Side-chain replacements in an antibody Fv against a GntR family transcriptional regulator

Target, a GntR family regulator or one domain of it: MLVQIDPSSTVPLFEQVAASLRRSLADGRPAAGQQLPPARELAAALEINVHTVLRAYALLRDEGLIDLRRRRGAVVIGGAPSRARLAELAEDLVREAKRAGVGLDELTGVLKEKYS

Starting Fv: VH: QVQLQQSGADLVRPGASVKLSCTASGFSISTSLMHWVKQRPEQGLEWIGRINPKRGSAKYAPKFQDKATLTADTSSNTAYLQLSSLTSEDTAVYYCGRFDEDDSWGQGTTLTVSS VL: DIVMTQSQKLMSTSVGDRVSITCKASQIVYNDVAWYQQKPGQSPKPLIYLASDRYTGVPDRFTGSGSGTDFTLTINNVQSDDLADYFCLQAYSNVNTFGAGTKLELK

Predicted structure:
């Protein structure tokens, strides 16, 4: 699994780490039931604070992509590729809605109509 | 079990240099960033810097760039903090640490700079 | 460097009280803040990371809150064993910085 960051970017490092990991999970790498690297090892490889990696892992947990366990680390949960792909599509949708001046209530209504 | 064993207390003269050690057991330092923290008597904690033992690369707080040199020897699983041109302001306890989900800190090394 | 300000240097409290220790960052650090407890003669003990997540073995009466620039460590039902110095740390930038610390003592 390759994580890429650009320290010169205006995007915070933890968001870059999360985006890179999310993309790998969307590709099924690592697979469900497998672990992400220990946060300290990834932080050493990237030469960034371990807390930056821990924050990225927390984002992935909150998105339902991994399960964070104190003794077992970050374990990829079942359905992670589909959830990661959905998360990426949702980000694109929100970006386009904001560009078009569509508010959250209107966007939610559009989603309700299409889901039904 | 993860442990960080630091070198013993040291008493040194002003103007001298000293090299403090931090030896790890239960993990290889080549897999982690190793951090150093200073604490003067009755004072707070100051982050000195960190080293990547595998690459030998270090990052320092600006206050310590001309005072501290961080090195490591992965074959002995030991990180080092060298302090140069010692003054009374360097009298402190120095901690090494591995920061992660279950932070590991050494016991501290007391350095006294006195004429 | 990001400055972490703990405006309270000393706080007096009683057993059973609720105490809040504050820490303010000089710029946005999101939730990349940790809290440490240090008792006399001991190494710092980690309490909280990512502003609100407890380290292993930390009692539920310790809670962290805040994001952005304003952070709080709250100790509910203070015990005599909680007499210590408390430090915040930002770990957002590659140059970490501690707050100056808050000493908690009993009245």
């Amino acid at each position: 699994m390759l994580v890429q960051i650009d320290p010169s970017s205006t995007v915070p490092l933890f968001e870059q780490v999360a985006a890179s990991l999310r993309r790998s999970l969307a590709d099924g790498r690592p697979a469900a039931g497998q672990q992400l690297p220990p946060a300290r090892e990834l932080a050493a490889a990237l030469e960034i604070n371990v807390h930056t990696v821990l924050r990225a892992y927390a984002l992935l947990r909150d998105e339902g992509l991994i399960d964070l366990r104190r003794r077992r680390g970050a374990v990829v949960i079942g359905g992670a590729p589909s959830r990661a792909r959905l998360a990426e599509l949702a980000e694109d949708l929100v970006r386009e809605a904001k560009r078009a001046g569509v508010g959250l209530d209107e966007l939610t209504g559009v989603l309700k109509e299409k889901y039904s | 079990q993860v442990q960080l064993q630091q070198s013993g207390a040291d008493l040194v003269r002003p103007g001298a240099s000293v090299k403090l050690s931090c030896t790890a057991s239960g993990f290889s330092i080549s897999t982690s960033l190793m951090h150093w923290v200073k604490q003067r008597p009755e004072q707070g904690l100051e982050w000195i810097g960190r080293i990547n033992p595998k690459r030998g690369s270090a990052k320092y707080a600006p206050k310590f760039q001309d005072k501290a040199t961080l090195t490591a020897d992965t074959s002995s699983n030991t990180a080092y903090l060298q302090l140069s041109s010692l003054t009374s302001e360097d009298t402190a306890v120095y901690y090494c640490g591995r920061f992660d989900e279950d932070d590991s800190w050494g016991q501290g090394t007391t350095l006294t700079v006195s004429s | 460097d990001i400055v972490m300000t703990q405006s309270q240097k000393l706080m007096s409290t009683s057993v059973g009280d609720r105490v809040s220790i504050t820490c303010k960052a000089s710029q946005i650090v999101y939730n990349d803040v940790a809290w440490y407890q240090q008792k006399p003669g001991q190494s710092p003990k980690p309490l909280i990371y990512l502003a609100s997540d407890r380290y292993t073995g930390v009692p539920d009466r310790f809670t962290g809150s805040g994001s952005g620039t304003d952070f709080t460590l709250t100790i509910n039902n203070v015990q005599s064993d909680d007499l210590a110095d408390y430090f915040c740390l930002q770990a957002y930038s590659n140059v970490n910085t501690f707050g100056a610390g808050t000493k908690l003592e009993l009245k």

The site is largely helical. The heavy chain faces target Arg40, Glu41, Ala44, Ala45 and the loop residue Glu47, and also reaches Leu54. The light chain covers target Phe14, Asn49, His51, Leu54 and Arg55.

All structures and binding effects here are computed, not measured in a laboratory. Numbering runs sequentially along each chain, without an antibody numbering scheme. Each mutant is built on and compared with the reference, the best design so far.

Mutant 1. Here is the prediction for heavy-chain S32Y: binding is sharply down. The original CDR-H1 serine hydrogen-bonds to target Arg40. With tyrosine, no reliable complex emerges, so there are no new contacts to inspect. The ring may simply be too large for this spot.

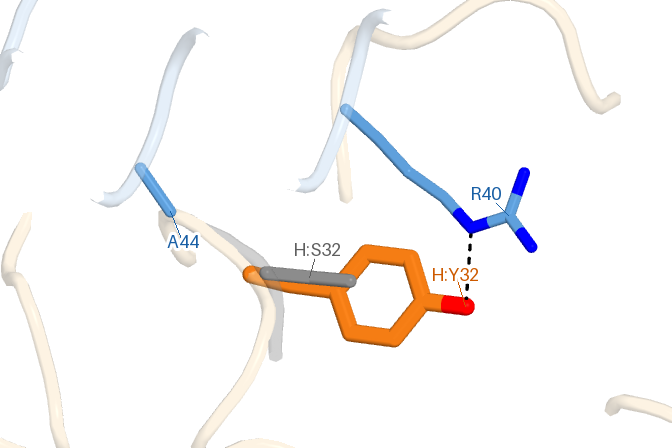
Heavy-chain S32Y near target Arg40 and Ala44, with the old side chain gray, the new one orange and target residues blue. The close-ups each come from a single predicted structure, whose polar contacts are dashed; a bond that most other predictions lack is treated as absent in the text.

Mutant 2. The heavy-chain N52Q variant gains predicted affinity. In CDR-H2, asparagine hydrogen-bonds to target Glu47 and the Ala44 backbone. Glutamine keeps the backbone bond and trades the other for packing against Ala44, while still touching Glu47. Its extra methylene plausibly fits this surface better, although heavy-chain Asp100 loses its salt bridge to target Arg40. This becomes the reference.

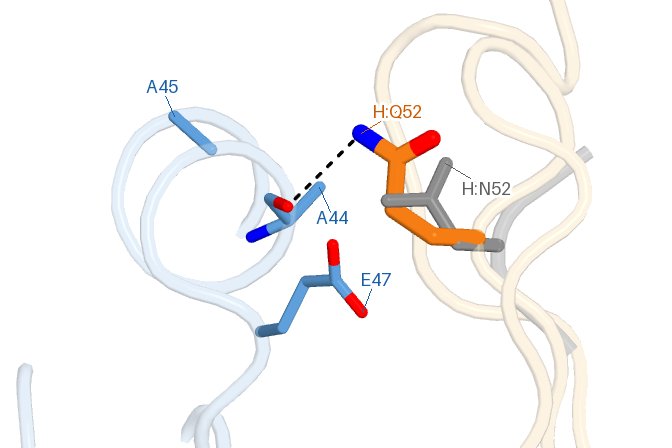
Heavy-chain N52Q with target Ala44, Ala45 and Glu47.

Mutant 3. Put simply, heavy-chain R50G + R55Q + R98L is predicted to make the binder stick much less tightly. In the reference, heavy-chain Arg50 and Arg55 form salt bridges with target Glu47, while heavy-chain Arg98 lies against the similarly charged target Arg40. The mutant cannot be placed with confidence. Stripping Glu47 of its positive partners is a likely cause, but the replacements are not separated.

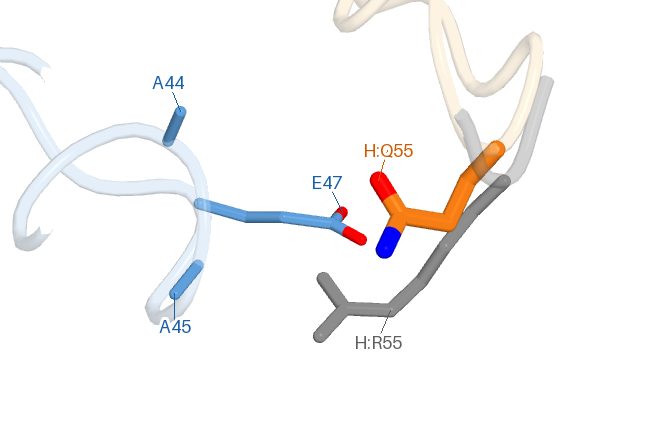
Heavy-chain R55Q with target Ala44, Ala45 and Glu47.

Mutant 4. For heavy-chain S28T, the call is that computed binding is flat. Neither serine nor threonine makes lasting contact with the target from this CDR-H1 position, so the added methyl group presumably has nothing to engage. Serine stays.

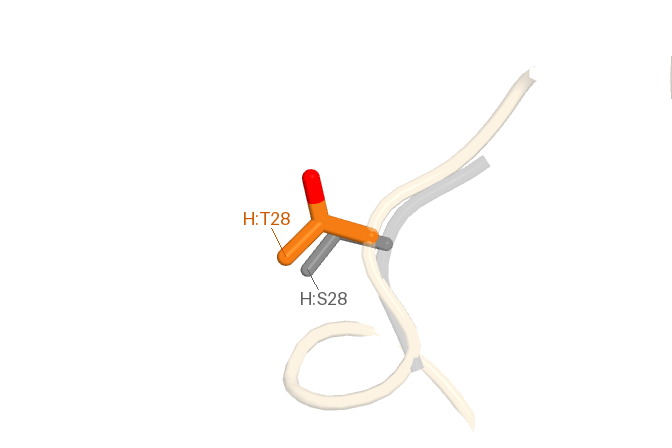
Heavy-chain S28T, with no target residue close enough to draw.

Mutant 5. The light-chain L50Y variant loses affinity in the model. The CDR-L2 leucine nestles against target His51, Leu54 and Arg55, whereas tyrosine retains only Arg55. A branched aliphatic side chain seems to follow this helix surface better than a flat ring.

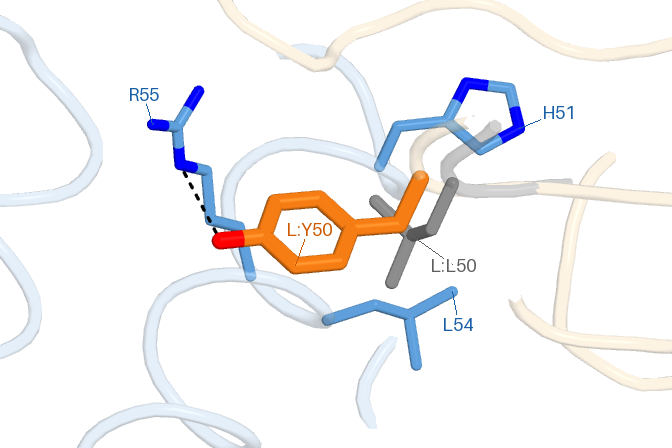
Light-chain L50Y with target His51, Leu54 and Arg55.

Mutant 6. Heavy-chain R50K + F99N, together with light-chain Y30L, is expected to loosen the binder's grip greatly. Lysine keeps the charge but loses arginine's salt bridge and backbone hydrogen bond to target Glu47. Light-chain Leu30 holds target Phe14 but lets go of Pro12. Heavy-chain Asn99 gains a hydrogen bond to the target Val50 backbone, evidently too little compensation. Charge alone may not suffice at heavy-chain 50, though the blame cannot be divided.

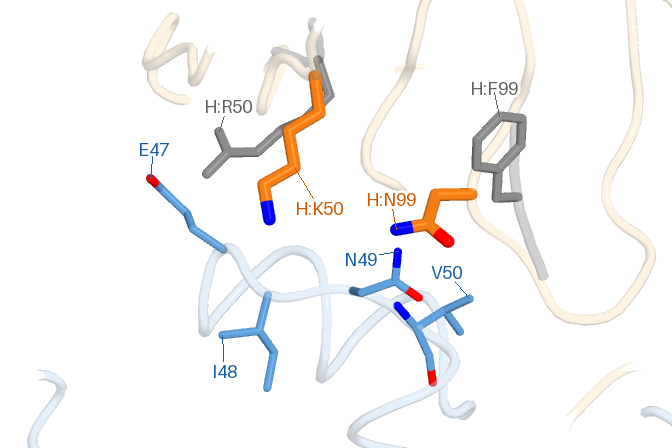
Heavy-chain F99N and R50K with target Glu47, Ile48, Asn49 and Val50.

Mutant 7. The prediction for heavy-chain R98I + F99Y is that binding is flat. In CDR-H3, isoleucine removes a positive charge beside target Arg40 but also most of the contact with it. Tyrosine rests against target Val50 and His51, where phenylalanine only grazed Val50. Gains and losses may cancel, or neither may matter much. The reference stands.

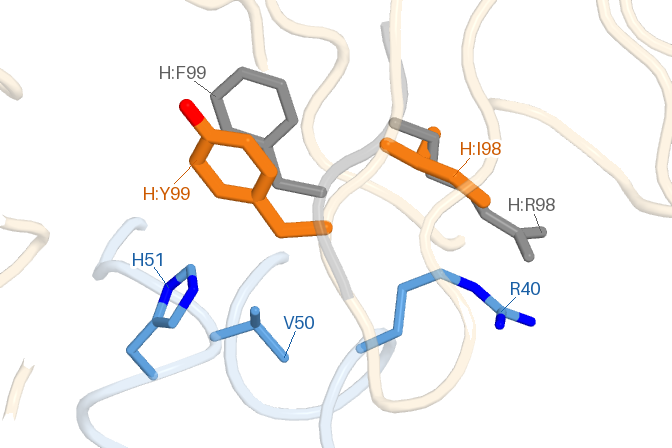
Heavy-chain F99Y and R98I with target Arg40, Val50 and His51.

Mutant 8. The heavy-chain T31S + R55S variant loses predicted affinity. Serine at 31 touches target Glu41 as threonine did. Serine at 55 hydrogen-bonds to target Glu47, but gives up arginine's salt bridge, its packing and its bond to the Ala45 backbone. The contacts point to the lost arginine, although neither replacement is tested alone.

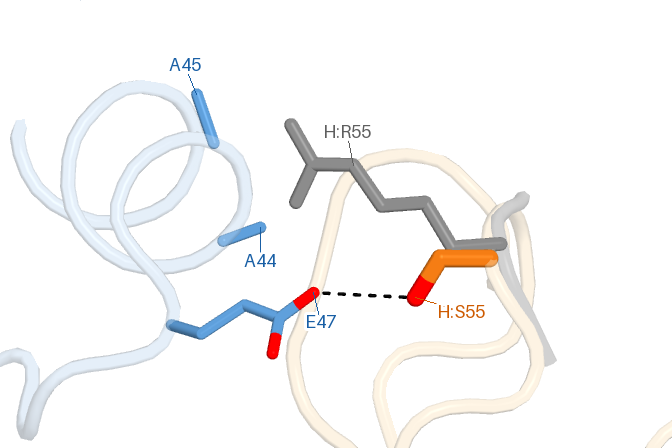
Heavy-chain R55S with target Ala44, Ala45 and Glu47.

Mutant 9. Put simply, heavy-chain S57T + light-chain D32I makes the modelled binder stick far more tightly. Threonine preserves serine's hydrogen bond to target Glu47. In CDR-L1, an aspartate that hardly reaches the target gives way to an isoleucine seated against target Phe14, His51 and Arg55. Heavy-chain Phe99 now meets target His51, and light-chain Tyr92 meets Phe14. Nonpolar packing probably contributes, but the result belongs to the pair, which enters the reference.

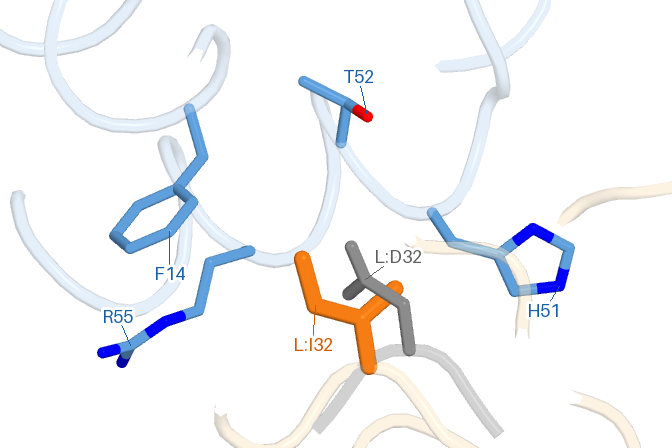
Light-chain D32I with target Phe14, His51, Thr52 and Arg55.

Mutant 10. Here is the call for light-chain L50Q: predicted binding is down. Glutamine still touches target Leu54, but swaps leucine's packing against target Arg55 for a hydrogen bond to its backbone. Heavy-chain Phe99 also loses target His51. Taken with the tyrosine result, this suggests that the position rewards leucine's shape and nonpolar surface over an added hydrogen bond.

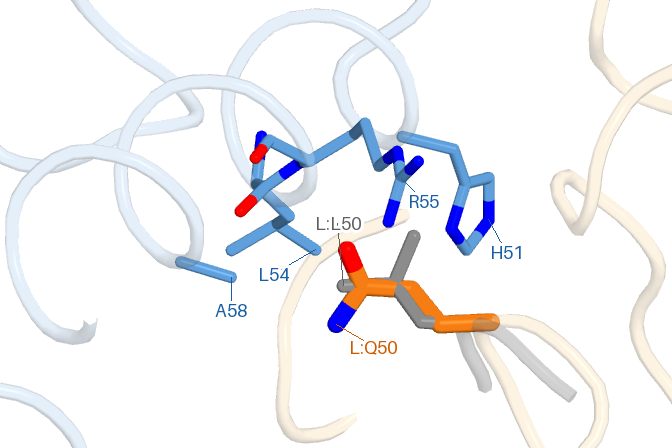
Light-chain L50Q with target His51, Leu54, Arg55 and Ala58.

Mutant 11. The light-chain Y49F variant keeps its computed affinity. Either ring at this framework position lies against target Leu54, so the hydroxyl appears dispensable in this reference. Light-chain Tyr92 slips off target Phe14 at no evident cost. Tyrosine is retained.

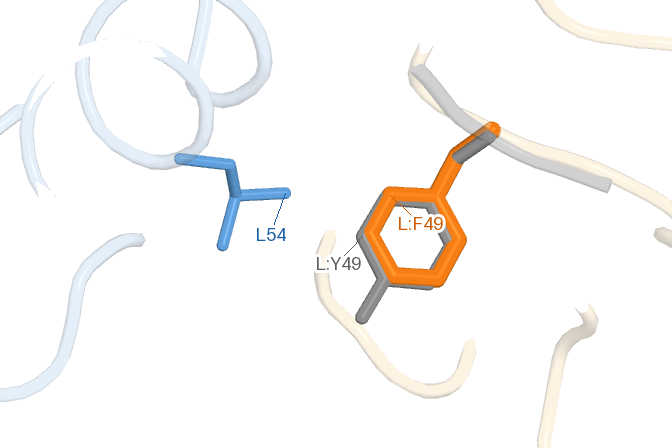
Light-chain Y49F with target Leu54.

Mutant 12. Light-chain I32T should, by prediction, make the binder stick less tightly. Isoleucine engages target Phe14, His51 and Arg55, while the smaller, more polar threonine only brushes the last two. This single replacement shows that isoleucine matters here and supports the packing explanation of mutant 9.

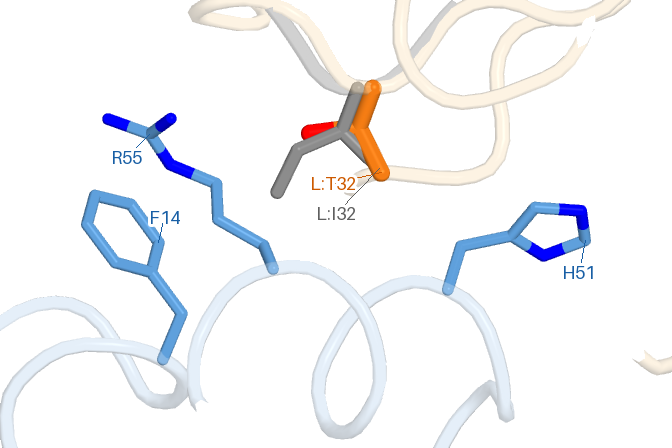
Light-chain I32T with target Phe14, His51 and Arg55.

Mutant 13. For heavy-chain S32D + E101D + light-chain A91N, modelled binding is down. Heavy-chain Asp32 turns a hydrogen bond with target Arg40 into a salt bridge, and light-chain Asn91 adds a hydrogen bond to target His51. However, the shorter heavy-chain Asp101 falls away from target Leu54, and heavy-chain Thr31, Arg98 and Phe99 lose their packing. The new polar bonds apparently do not repay the lost fit.

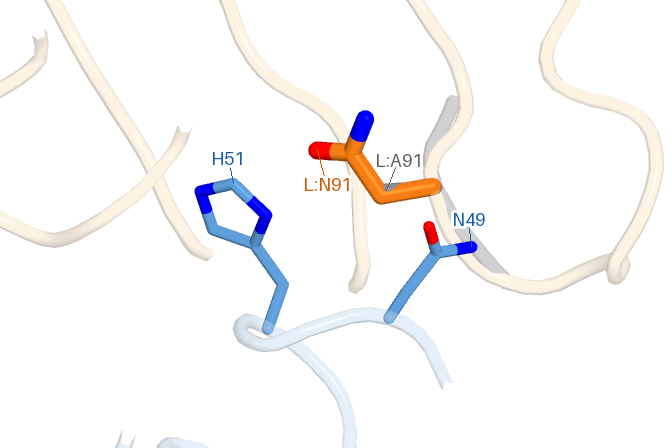
Light-chain A91N with target Asn49 and His51.

Mutant 14. The light-chain N31D + Y55T + Y92F variant gains affinity in the prediction. Aspartate converts asparagine's hydrogen bond with target Arg55 into a salt bridge and keeps the packing. Light-chain position 55 is marginal to the interface before and after, and light-chain Phe92 loses tyrosine's contact with target Phe14, only skimming Pro12. The charge pair is the likeliest benefit, though it is not isolated. All three replacements join the reference.

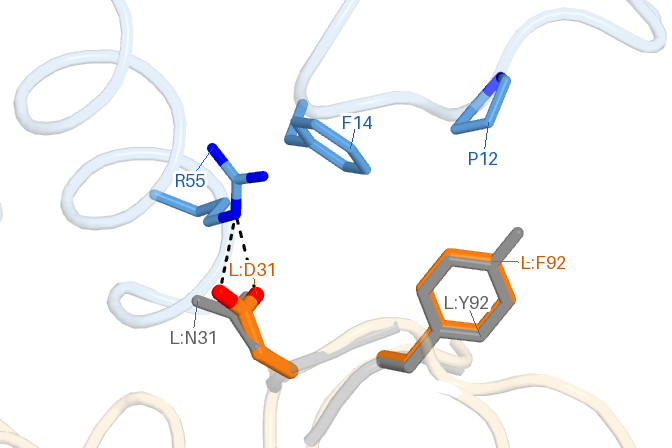
Light-chain Y92F and N31D with target Pro12, Phe14 and Arg55.

Mutant 15. Put simply, heavy-chain S32K is predicted to make the binder stick far less tightly. Serine by now only grazes target Arg40 and Ala44. Lysine presses a positive charge against Arg40, and heavy-chain Arg98 and Phe99 lose their packing. Repulsion probably contributes, but neutral tyrosine and the aspartate-containing mutant also fare poorly, so limited room may be the common problem.

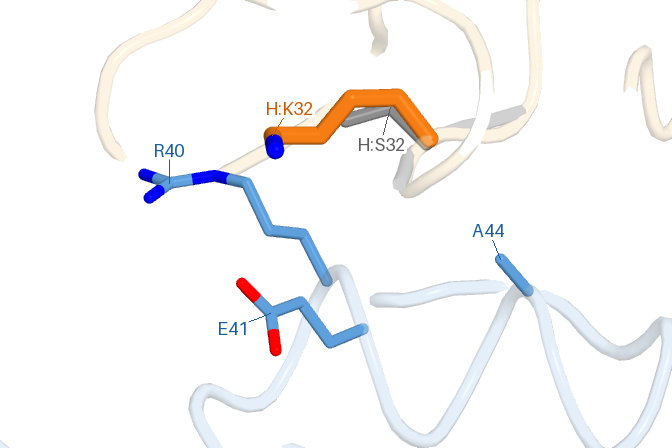
Heavy-chain S32K with target Arg40, Glu41 and Ala44.

Mutant 16. The computed call for heavy-chain L33T + F99Y is that binding is down. Threonine largely loses leucine's contact with target Ala44, while tyrosine meets target His51 as phenylalanine did. Heavy-chain Arg50 also loses its salt bridge to target Glu47, and heavy-chain Gln52 its bond to the Ala44 backbone. Since F99Y also appears in the neutral mutant 7, suspicion falls on L33T; leucine may support the neighbouring contacts.

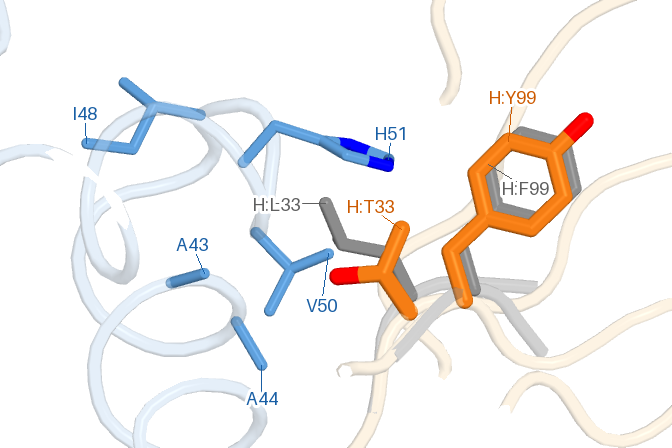
Heavy-chain L33T and F99Y with target Ala43, Ala44, Ile48, Val50 and His51.

Mutant 17. The heavy-chain S32G + R50Y + D100E variant loses a great deal of predicted affinity. In the reference, heavy-chain Ser32 is at the edge of contact, Arg50 pairs with target Glu47, and Asp100 again pairs with target Arg40. The mutant yields no dependable bound structure. Losing Arg50 fits the earlier results, but the other replacements may contribute.

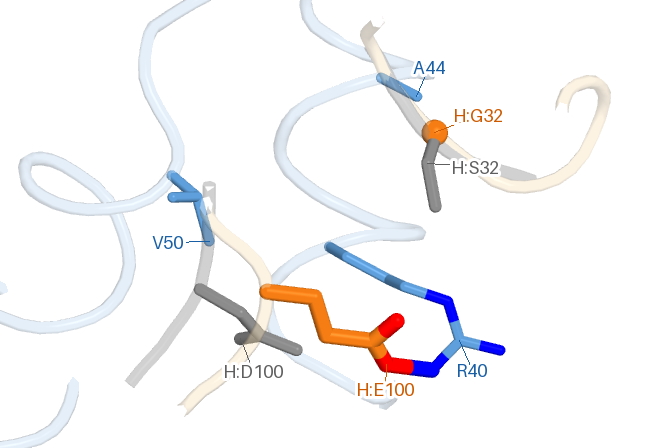
Heavy-chain D100E and S32G with target Arg40, Ala44 and Val50.

The best design overall is mutant 14, carrying heavy-chain N52Q + S57T and light-chain N31D + D32I + Y55T + Y92F. Its interface is modelled with confidence, and its predicted binding is far better than the start's.

Final sequence: VH: QVQLQQSGADLVRPGASVKLSCTASGFSISTSLMHWVKQRPEQGLEWIGRIQPKRGTAKYAPKFQDKATLTADTSSNTAYLQLSSLTSEDTAVYYCGRFDEDDSWGQGTTLTVSS VL: DIVMTQSQKLMSTSVGDRVSITCKASQIVYDIVAWYQQKPGQSPKPLIYLASDRTTGVPDRFTGSGSGTDFTLTINNVQSDDLADYFCLQAFSNVNTFGAGTKLELK

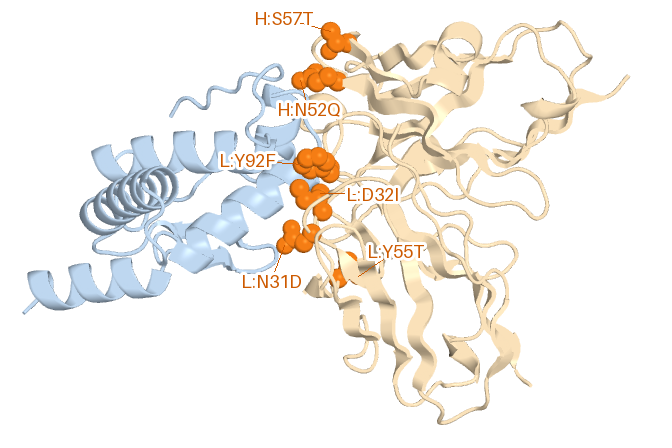
The final complex, with the target pale blue, the binder pale orange and side chains that differ from the start as orange spheres.

What does this target want? Around target Glu47, Ala44 and Ala45, the predictions favor heavy-chain arginines at 50 and 55, glutamine at 52, leucine at 33 and a small hydroxyl side chain at 57. Every mutant lacking either arginine fares worse, though always with other replacements present. Beside target Arg40, they favor keeping heavy-chain Ser32 and the Asp100 salt bridge.

Across target Phe14, His51, Leu54 and Arg55, the predictions favor nonpolar packing: light-chain Ile32, Leu50 and either aromatic tested at 49. Light-chain Asp31 supplies a complementary charge for target Arg55, while the backbone of light-chain 91 and 93 holds target Asn49.

The predictions argue against bulk or positive charge at heavy-chain 32, a ring or amide at light-chain 50, a small polar residue at light-chain 32, and new polar bonds bought at the expense of existing packing.